The target is a type 12 methyltransferase, from a group of enzymes that typically transfer methyl groups from S-adenosylmethionine. Its binding site combines helices, loops and a little strand, with acidic, hydroxyl-bearing and hydrophobic side chains. The binder is a 70-residue miniprotein with three helices and an N-terminal loop. Every structure here, and every gain, loss or neutral effect, is computed rather than measured.

Target sequence: MYGSDYYVDRDKEAALADAEQFAKAVLDRYSPGSVLELGCGTGTLLYPYRDRDIDVHGVDLSETARDTSALSDSEFEIHDLTQPYSPNQVYDIVLCVEVLEHIPEESAETIVESICTSGNVAIVTAAPPGQGGTHHVNEQPHEYWIEKFEQYDMEHKQQKSIRIGNELELSELTWVEKNIFVFES

Starting binder sequence: RFFFGGNPEAEAIASEMVSKFKEAAAESKNKKEAAEKMYKIYLEYSKKYPEYGSYLFYFPIDYLYKFFRR

Predicted starting complex, target first:
């Protein structure tokens, strides 16, 4: 059916364009040699960095996502992020997008520690109360997360967070631009 | 992203769907034909399992990105 054909091409291009746009906003402000994503899914957000020859590593629990990802086997690691994650290096940037609201509250400290000890800059999103979504088990006010990151000496960069959010005009990840936080050690 | 990777039901559904993507790719002569078949498969799964539709959405996209020219 020709309607299905149009829909597939548009959605593929929009999702990849979102990833490219997000990466450009980050790269306008940082010059990382390495990027880690915790909860990477199929790894779509890492492709723009990898395509620029930046070292990338993605972590997720889904083996099907790993099988589907364009990331290589050495670039994709299976790990349950309710358990501590300790990479064998510190990354210039750690990304954690659309993950925090899915981590049970008793594991919130664990994921925050994993983020903060894995990288010098953390760029994360978190669903605020009332956003809703499938299996959102820990929607918290922004202050909740900011306080936890500050316990690990990761300072919220409010102006950078606002500017990145205002620059983004995402098609498929539209709520990301409203809930992004940049933290620097 | 992380959310569905930790859910055994979501993982089983995604694995089954991706196995059908592999069959569709083997039967297809080009990216356009493969994309049409895979998206039809995705729509069937998202209709059957509406709570996982946003999770399942990225699999055909990244499969095509990995295994076919755009």
């Amino acid at each position: 059916m020709y309607g299905s054909d149009y829909y597939v091409d548009r959605d593929k291009e929009a999702a990849l364009a979102d990833a490219e746009q997000f990466a450009k906003a980050v790269l306008d402000r940082y010059s990382p040699g390495s990027v880690l994503e915790l909860g990477c899914g199929t790894g779509t957000l890492l492709y723009p960095y990898r395509d620029r020859d930046i070292d990338v590593h993605g972590v997720d629990l889904s083996e099907t996502a790993r099988d589907t990802s364009a990331l290589s086997d050495s670039e994709f690691e299976i790990h349950d992020l309710t358990q501590p994650y300790s990479p064998n290096q510190v990354y210039d940037i750690v990304l954690c997008v659309e993950v925090l609201e899915h981590i049970p509250e008793e594991s919130a400290e664990t994921i925050v520690e994993s983020i903060c000890t894995s990288g010098n800059v953390a760029i994360v999103t978190a669903a605020p109360p009332g956003q809703g979504g499938t299996h959102h088990v820990n929607e918290q006010p922004h202050e909740y997360w900011i306080e936890k990151f500050e316990q690990y000496d990761m300072e919220h960069k409010q102006q950078k967070s606002i500017r990145i959010g205002n620059e983004l005009e995402l098609s498929e990840l539209t709520w990301v631009e409203k809930n992004i936080f940049v933290f620097e050690s | 992203r992380f959310f569905f990777g930790g859910n055994p039901e979501a993982e089983a559904i995604a694995s089954e769907m991706v196995s059908k993507f592999k069959e569709a790719a083997a039967e297809s002569k080009n990216k356009k034909e493969a994309a049409e078949k895979m998206y039809k498969i995705y729509l069937e799964y998202s209709k059957k399992y509406p709570e996982y539709g946003s999770y399942l959405f990225y699999f055909p996209i990244d499969y095509l990105y990995k295994f076919f020219r755009r």

## Mutant 1: F3→Y/I61→V

With F3→Y/I61→V, binding is predicted to improve. In the binder's N-terminal loop, F3 packs only against target H102, whereas Y3 also reaches G39, D60, L81, V99 and I103 and hydrogen-bonds to H102 through its backbone. A hydroxyl-tipped ring plausibly suits this partly polar pocket. In helix 3, V61 trades target K12 for A15 and L16. Either mutation could be responsible, and both enter the parent sequence.

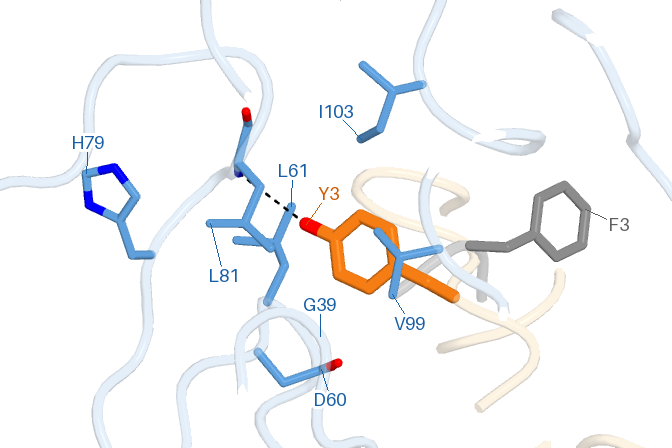
F3→Y near target G39, D60, L81 and V99, with the old side chain gray, the new one orange and target residues blue. Only one of the repeated predictions is pictured each time, with dashes for its possible hydrogen bonds; the discussion ignores those that don't recur across predictions.

## Mutant 2: F2→I/Y3→I

For F2→I/Y3→I, the model expects binding to fall sharply. I2 moves from target W175 to H102, while I3 only grazes H102 and leaves the pocket. Binder F4 also loses target T134 and H135. A short, branched side chain probably cannot reach as tyrosine does, though position 2 may contribute. The parent stands.

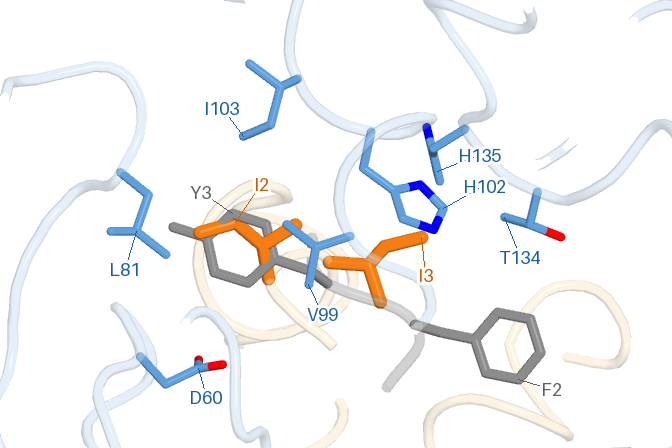
F2→I/Y3→I near target D60, L81, V99 and H102.

## Mutant 3: S15→T/V18→L

The S15→T/V18→L variant should bind less tightly than the parent sequence, by prediction. In helix 1, T15 gains a hydrogen bond to target T64, against which L18 packs as V18 does. Binder Y3, however, loses target G39 and H102. The local contacts do not explain the decline, and neither mutation is kept.

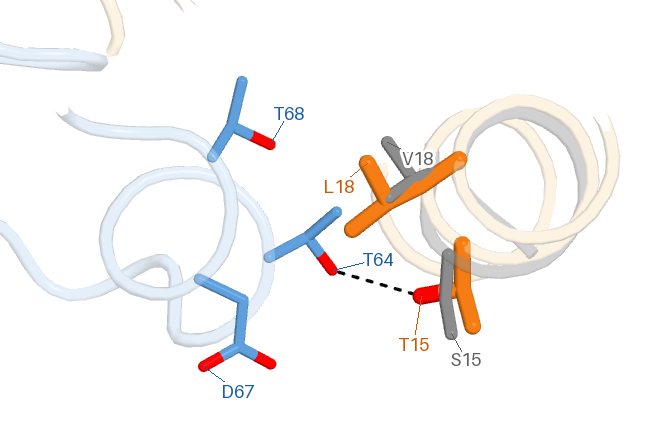
S15→T/V18→L near target T64, D67 and T68.

## Mutant 4: E11→Q/Y58→F

With E11→Q/Y58→F, predicted binding worsens. In helix 1, E11 hydrogen-bonds to target S62 and T64, including the T64 backbone; Q11 merely rests against S62. In helix 3, F58 packs on target L173, which Y58 only brushes. The lost bonds are the likelier cause, since a carboxylate accepts them more strongly than an amide. Both mutations are dropped.

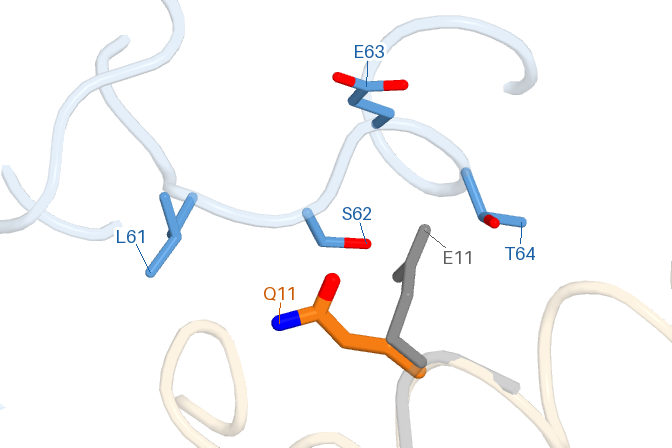
E11→Q near target S62, E63 and T64.

## Mutant 5: R1→Q/D62→E

For R1→Q/D62→E, the model expects a large drop in binding. Q1 keeps target L45 but exchanges C40 and L173 for backbone-mediated bonds to E37 and G39. In helix 3, E62 bonds to target T44 and Y47 but loses aspartate's bond to T42. Binder Y3 also leaves target H102. The longer acid may fit this hydroxyl cluster poorly, but the effects are not separable. The parent is retained.

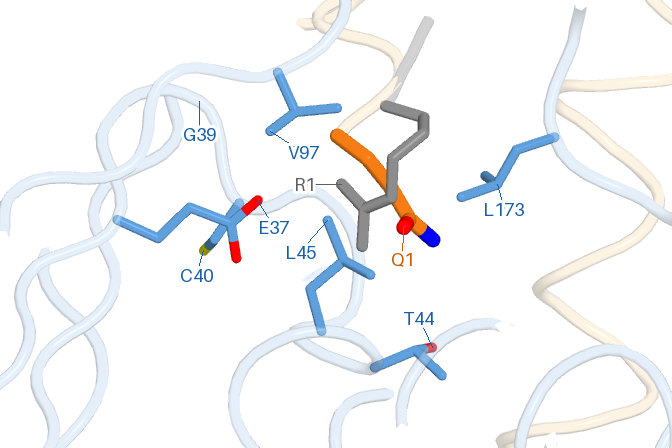
R1→Q near target E37, G39, C40 and L45.

## Mutant 6: Y52→A

The Y52→A variant is expected to bind more weakly than the parent sequence. Y52, in the loop before helix 3, packs against and hydrogen-bonds to target H135; alanine just skims T134. Binder Y3 also loses target G39, D60 and V99, suggesting that Y52 helps position the N-terminal loop. Tyrosine stays.

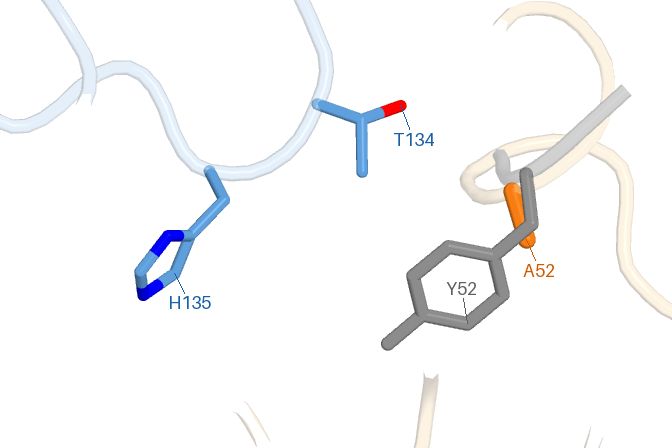
Y52→A near target T134 and H135.

## Mutant 7: F4→L

With F4→L, predicted binding holds about level. Leucine keeps target H102 but gives up the phenyl ring's packing on T134 and H135. Those contacts appear dispensable at this loop position. Without a gain, the parent keeps F4.

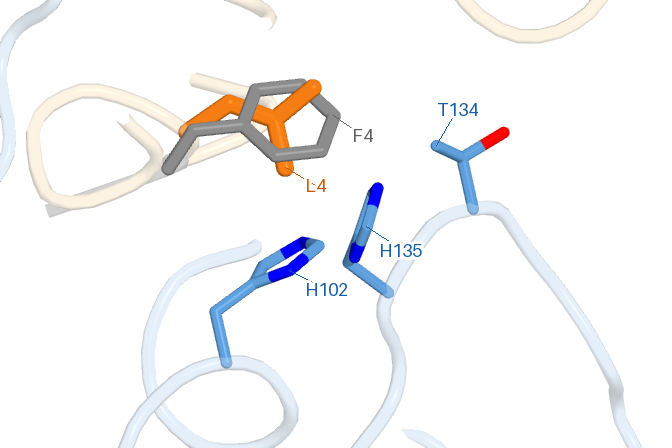
F4→L near target H102, T134 and H135.

## Mutant 8: N7→T/L43→S

For N7→T/L43→S, the model expects little change in binding. Loop residue N7 scarcely meets target H135, and T7 has no stable partner; nor does either side chain at position 43 in helix 2. Binder Y3 loses its backbone bond to target H102, apparently at little cost. Neither mutation is adopted.

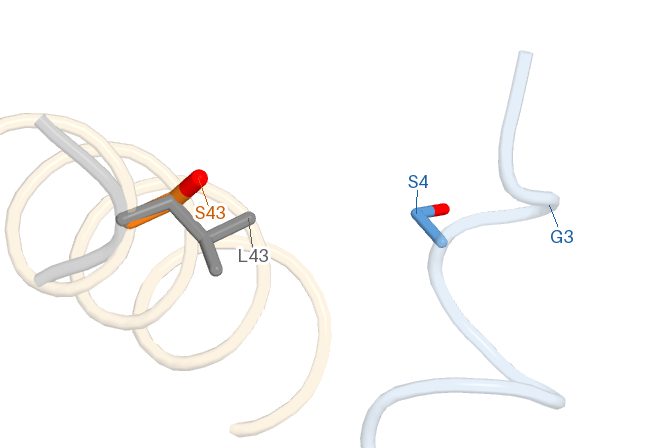
L43→S near target G3 and S4.

## Mutant 9: R1→V/F2→G

The R1→V/F2→G variant is predicted to bind about as well as the parent sequence. V1 packs on target L45, V97 and E98 and bonds through its backbone to E37 and C40. G2 gives up target W175 for a backbone bond to V97. Main-chain bonds may compensate for the large side chains removed. The parent is unchanged.

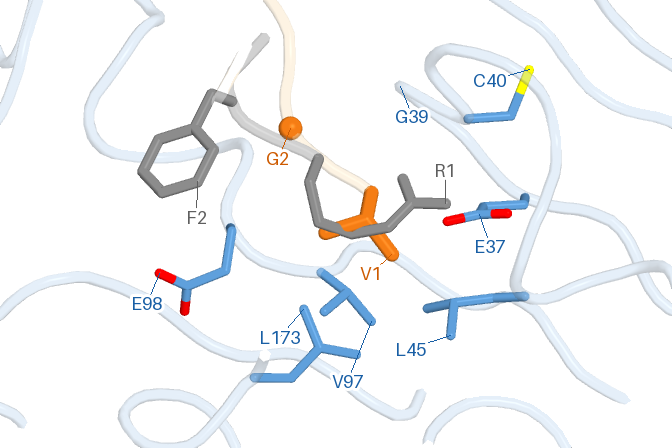
R1→V/F2→G near target E37, C40, L45 and V97.

## Mutant 10: A14→F/L64→I

With A14→F/L64→I, computed binding declines. In helix 1, the much larger F14 finds only alanine's partner, target T64. In helix 3, I64 packs more closely on target K12. Binder Y3 gains a bond to target D80 but loses the one to H102. These mixed changes offer no clear cause, and the pair is discarded.

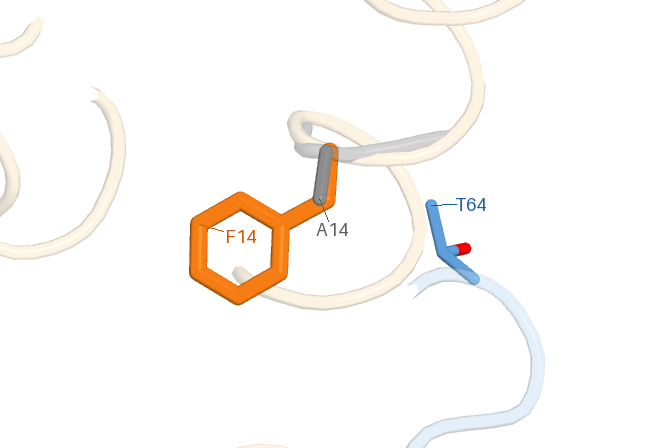
A14→F beside target T64.

## Mutant 11: Y3→V/Y39→K/L43→H

For Y3→V/Y39→K/L43→H, the model expects binding to fall steeply. V3 vacates the pocket, retaining only a faint touch on target H102. In helix 2, K39 replaces packing on target Y7 and K12 with a salt bridge to D9, while H43 finds no lasting partner. The resemblance to mutant 2 points toward position 3 without isolating it. None is kept.

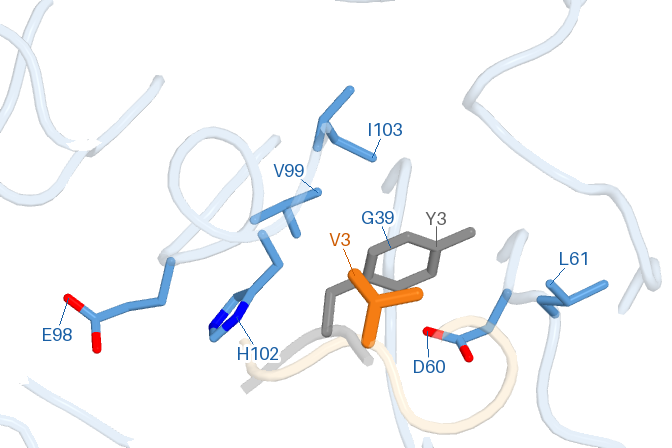
Y3→V near target G39, D60, V99 and H102.

## Mutant 12: N7→D

The N7→D variant is expected to bind much like the parent sequence. Aspartate turns a glancing contact with target H135 into a hydrogen bond. The cost of stripping water from a carboxylate may offset that bond. N7 remains.

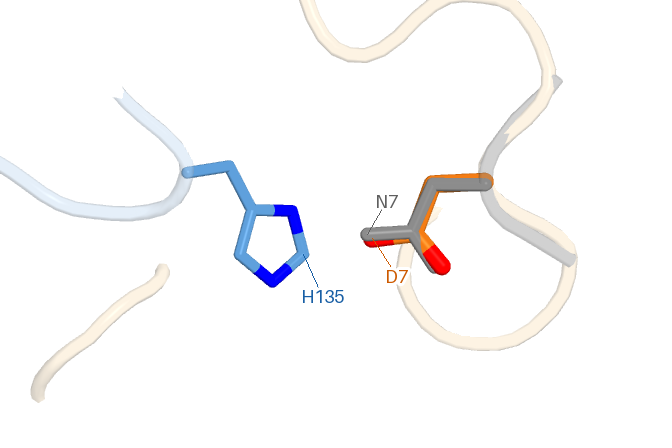
N7→D beside target H135.

## Mutant 13: R1→S/F2→R/Y39→M

With R1→S/F2→R/Y39→M, predicted binding improves. S1 packs against and hydrogen-bonds to target H102. R2 leaves target W175, takes over R1's contacts with C40 and L45, and adds a salt bridge to E37. In helix 2, M39 shifts from target Y7 and K12 to V8. The new charge pairing is a plausible benefit, though no mutation is tested alone. All three join the parent sequence.

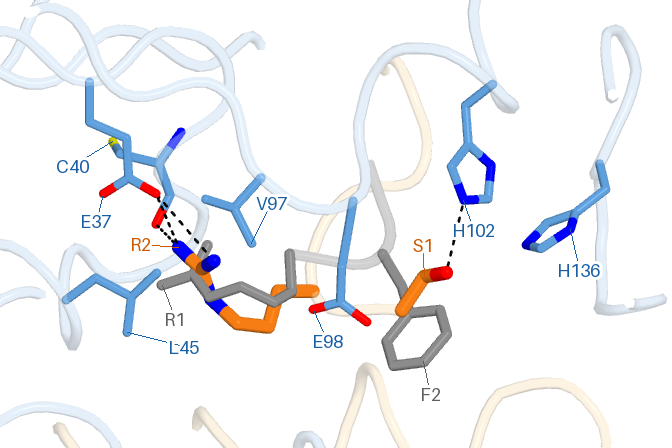
R1→S/F2→R near target E37, C40, L45 and H102, with the old binder superimposed on the new pose.

## Mutant 14: E11→T/F59→W

For E11→T/F59→W, the model expects far weaker binding. It cannot place this binder reliably, so the new contacts are unknown. In the parent, E11 bonds to target S62 and T64, and F59 in helix 3 packs among T42, T64, A65 and T68. Threonine may be too short, tryptophan too bulky, or both. The parent stands.

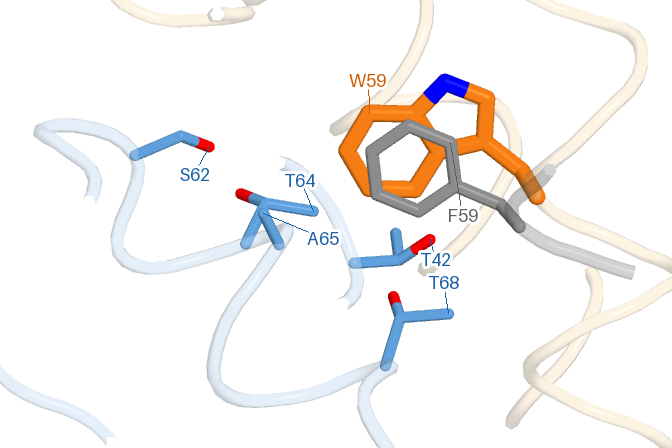
F59→W near target T42, T64, A65 and T68.

## Mutant 15: L43→K

The L43→K variant is predicted to bind more tightly than the parent sequence. Leucine has no stable partner, and lysine only lightly touches target D9. Elsewhere, binder K22 gains a salt bridge to target D67, M39 adds packing on D9 and K12, and binder E36 no longer sits near the like-charged target D5. Positive charge probably suits this acidic stretch, with part of the benefit indirect. K43 is carried forward.

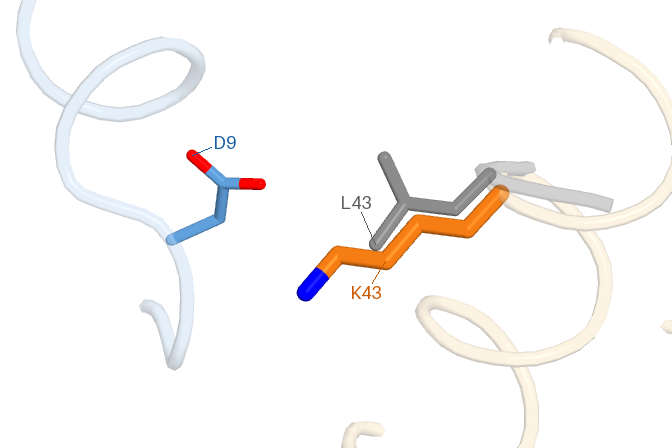
L43→K beside target D9.

## Mutant 16: R2→M/A35→F/P60→K

With R2→M/A35→F/P60→K, predicted binding worsens greatly. M2 loses the salt bridges that R2 now makes with target E37 and E98, along with C40 and L45. F35 in helix 2 gains packing on target Y7, V8 and D9, and K60 in helix 3 trades K12 for salt bridges to D9 and D11. Yet the binder shifts, and its S1, Y3 and F4 lose interactions with target H102. Disruption of the N-terminal loop may outweigh the gains. All three are dropped.

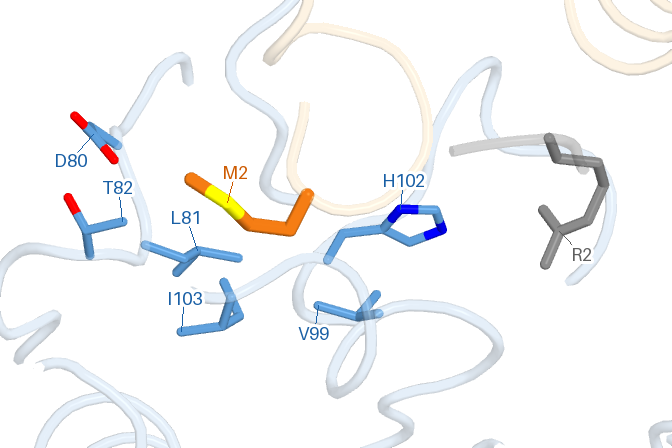
R2→M near target D80, L81, V99 and H102, with the old binder superimposed on the new pose.

## Mutant 17: Y3→M/Y58→F/L64→V

For Y3→M/Y58→F/L64→V, the model expects binding to fall. M3 keeps target G39, V99 and H102 but misses D60 and L81, suggesting an incompletely filled pocket. F58 again packs on target L173, and V64 moves from Y7 to V8, K12 and L16. Binder D62 loses its bond to target T44. The cause remains shared, and the parent is retained.

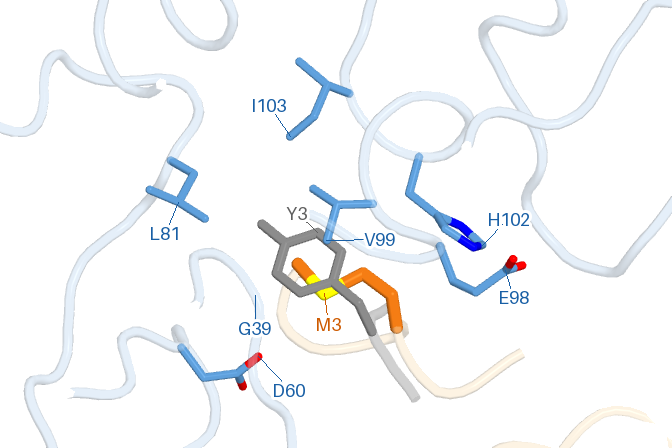
Y3→M near target G39, D60, L81 and V99.

## What the target wants

The best design is mutant 15, which carries R1→S/F2→R/F3→Y/Y39→M/L43→K/I61→V. It has a confidently modelled interface and is predicted to bind far better than the start.

Final binder sequence: SRYFGGNPEAEAIASEMVSKFKEAAAESKNKKEAAEKMMKIYKEYSKKYPEYGSYLFYFPVDYLYKFFRR

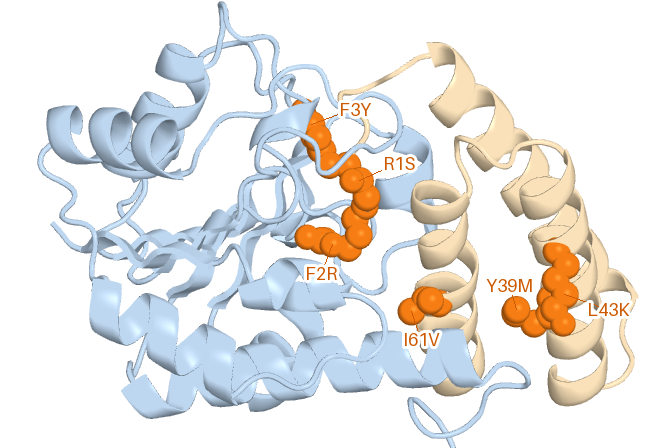
The final complex, with the target pale blue, the binder pale orange and side chains that differ from the start as orange spheres.

In the binder's N-terminal loop, the predictions favor tyrosine at position 3, filling the pocket of target G39, D60, L81, V99 and H102. They also favor S1 against target H102 together with R2 against E37 and E98. Positions 4 and 7 are more tolerant.

Along the body of the binder, they favor keeping acids at 11 and 62 to meet the target's serine, threonine and tyrosine hydroxyls, phenylalanine at 59 against its T64 helix, and tyrosine at 52 by its T134 and H135. Hydrophobic M39 and V61 cover the target's V8-to-L16 stretch, and lysine at 43 suits the nearby acids. Only the preferences at 43 and 52 rest on single mutations.

The predictions argue against aliphatic side chains at 3, truncation at 52 and, less certainly, replacing E11 or enlarging F59 or D62. An added hydrogen bond or salt bridge is not enough in itself, particularly when the N-terminal loop loses its hold.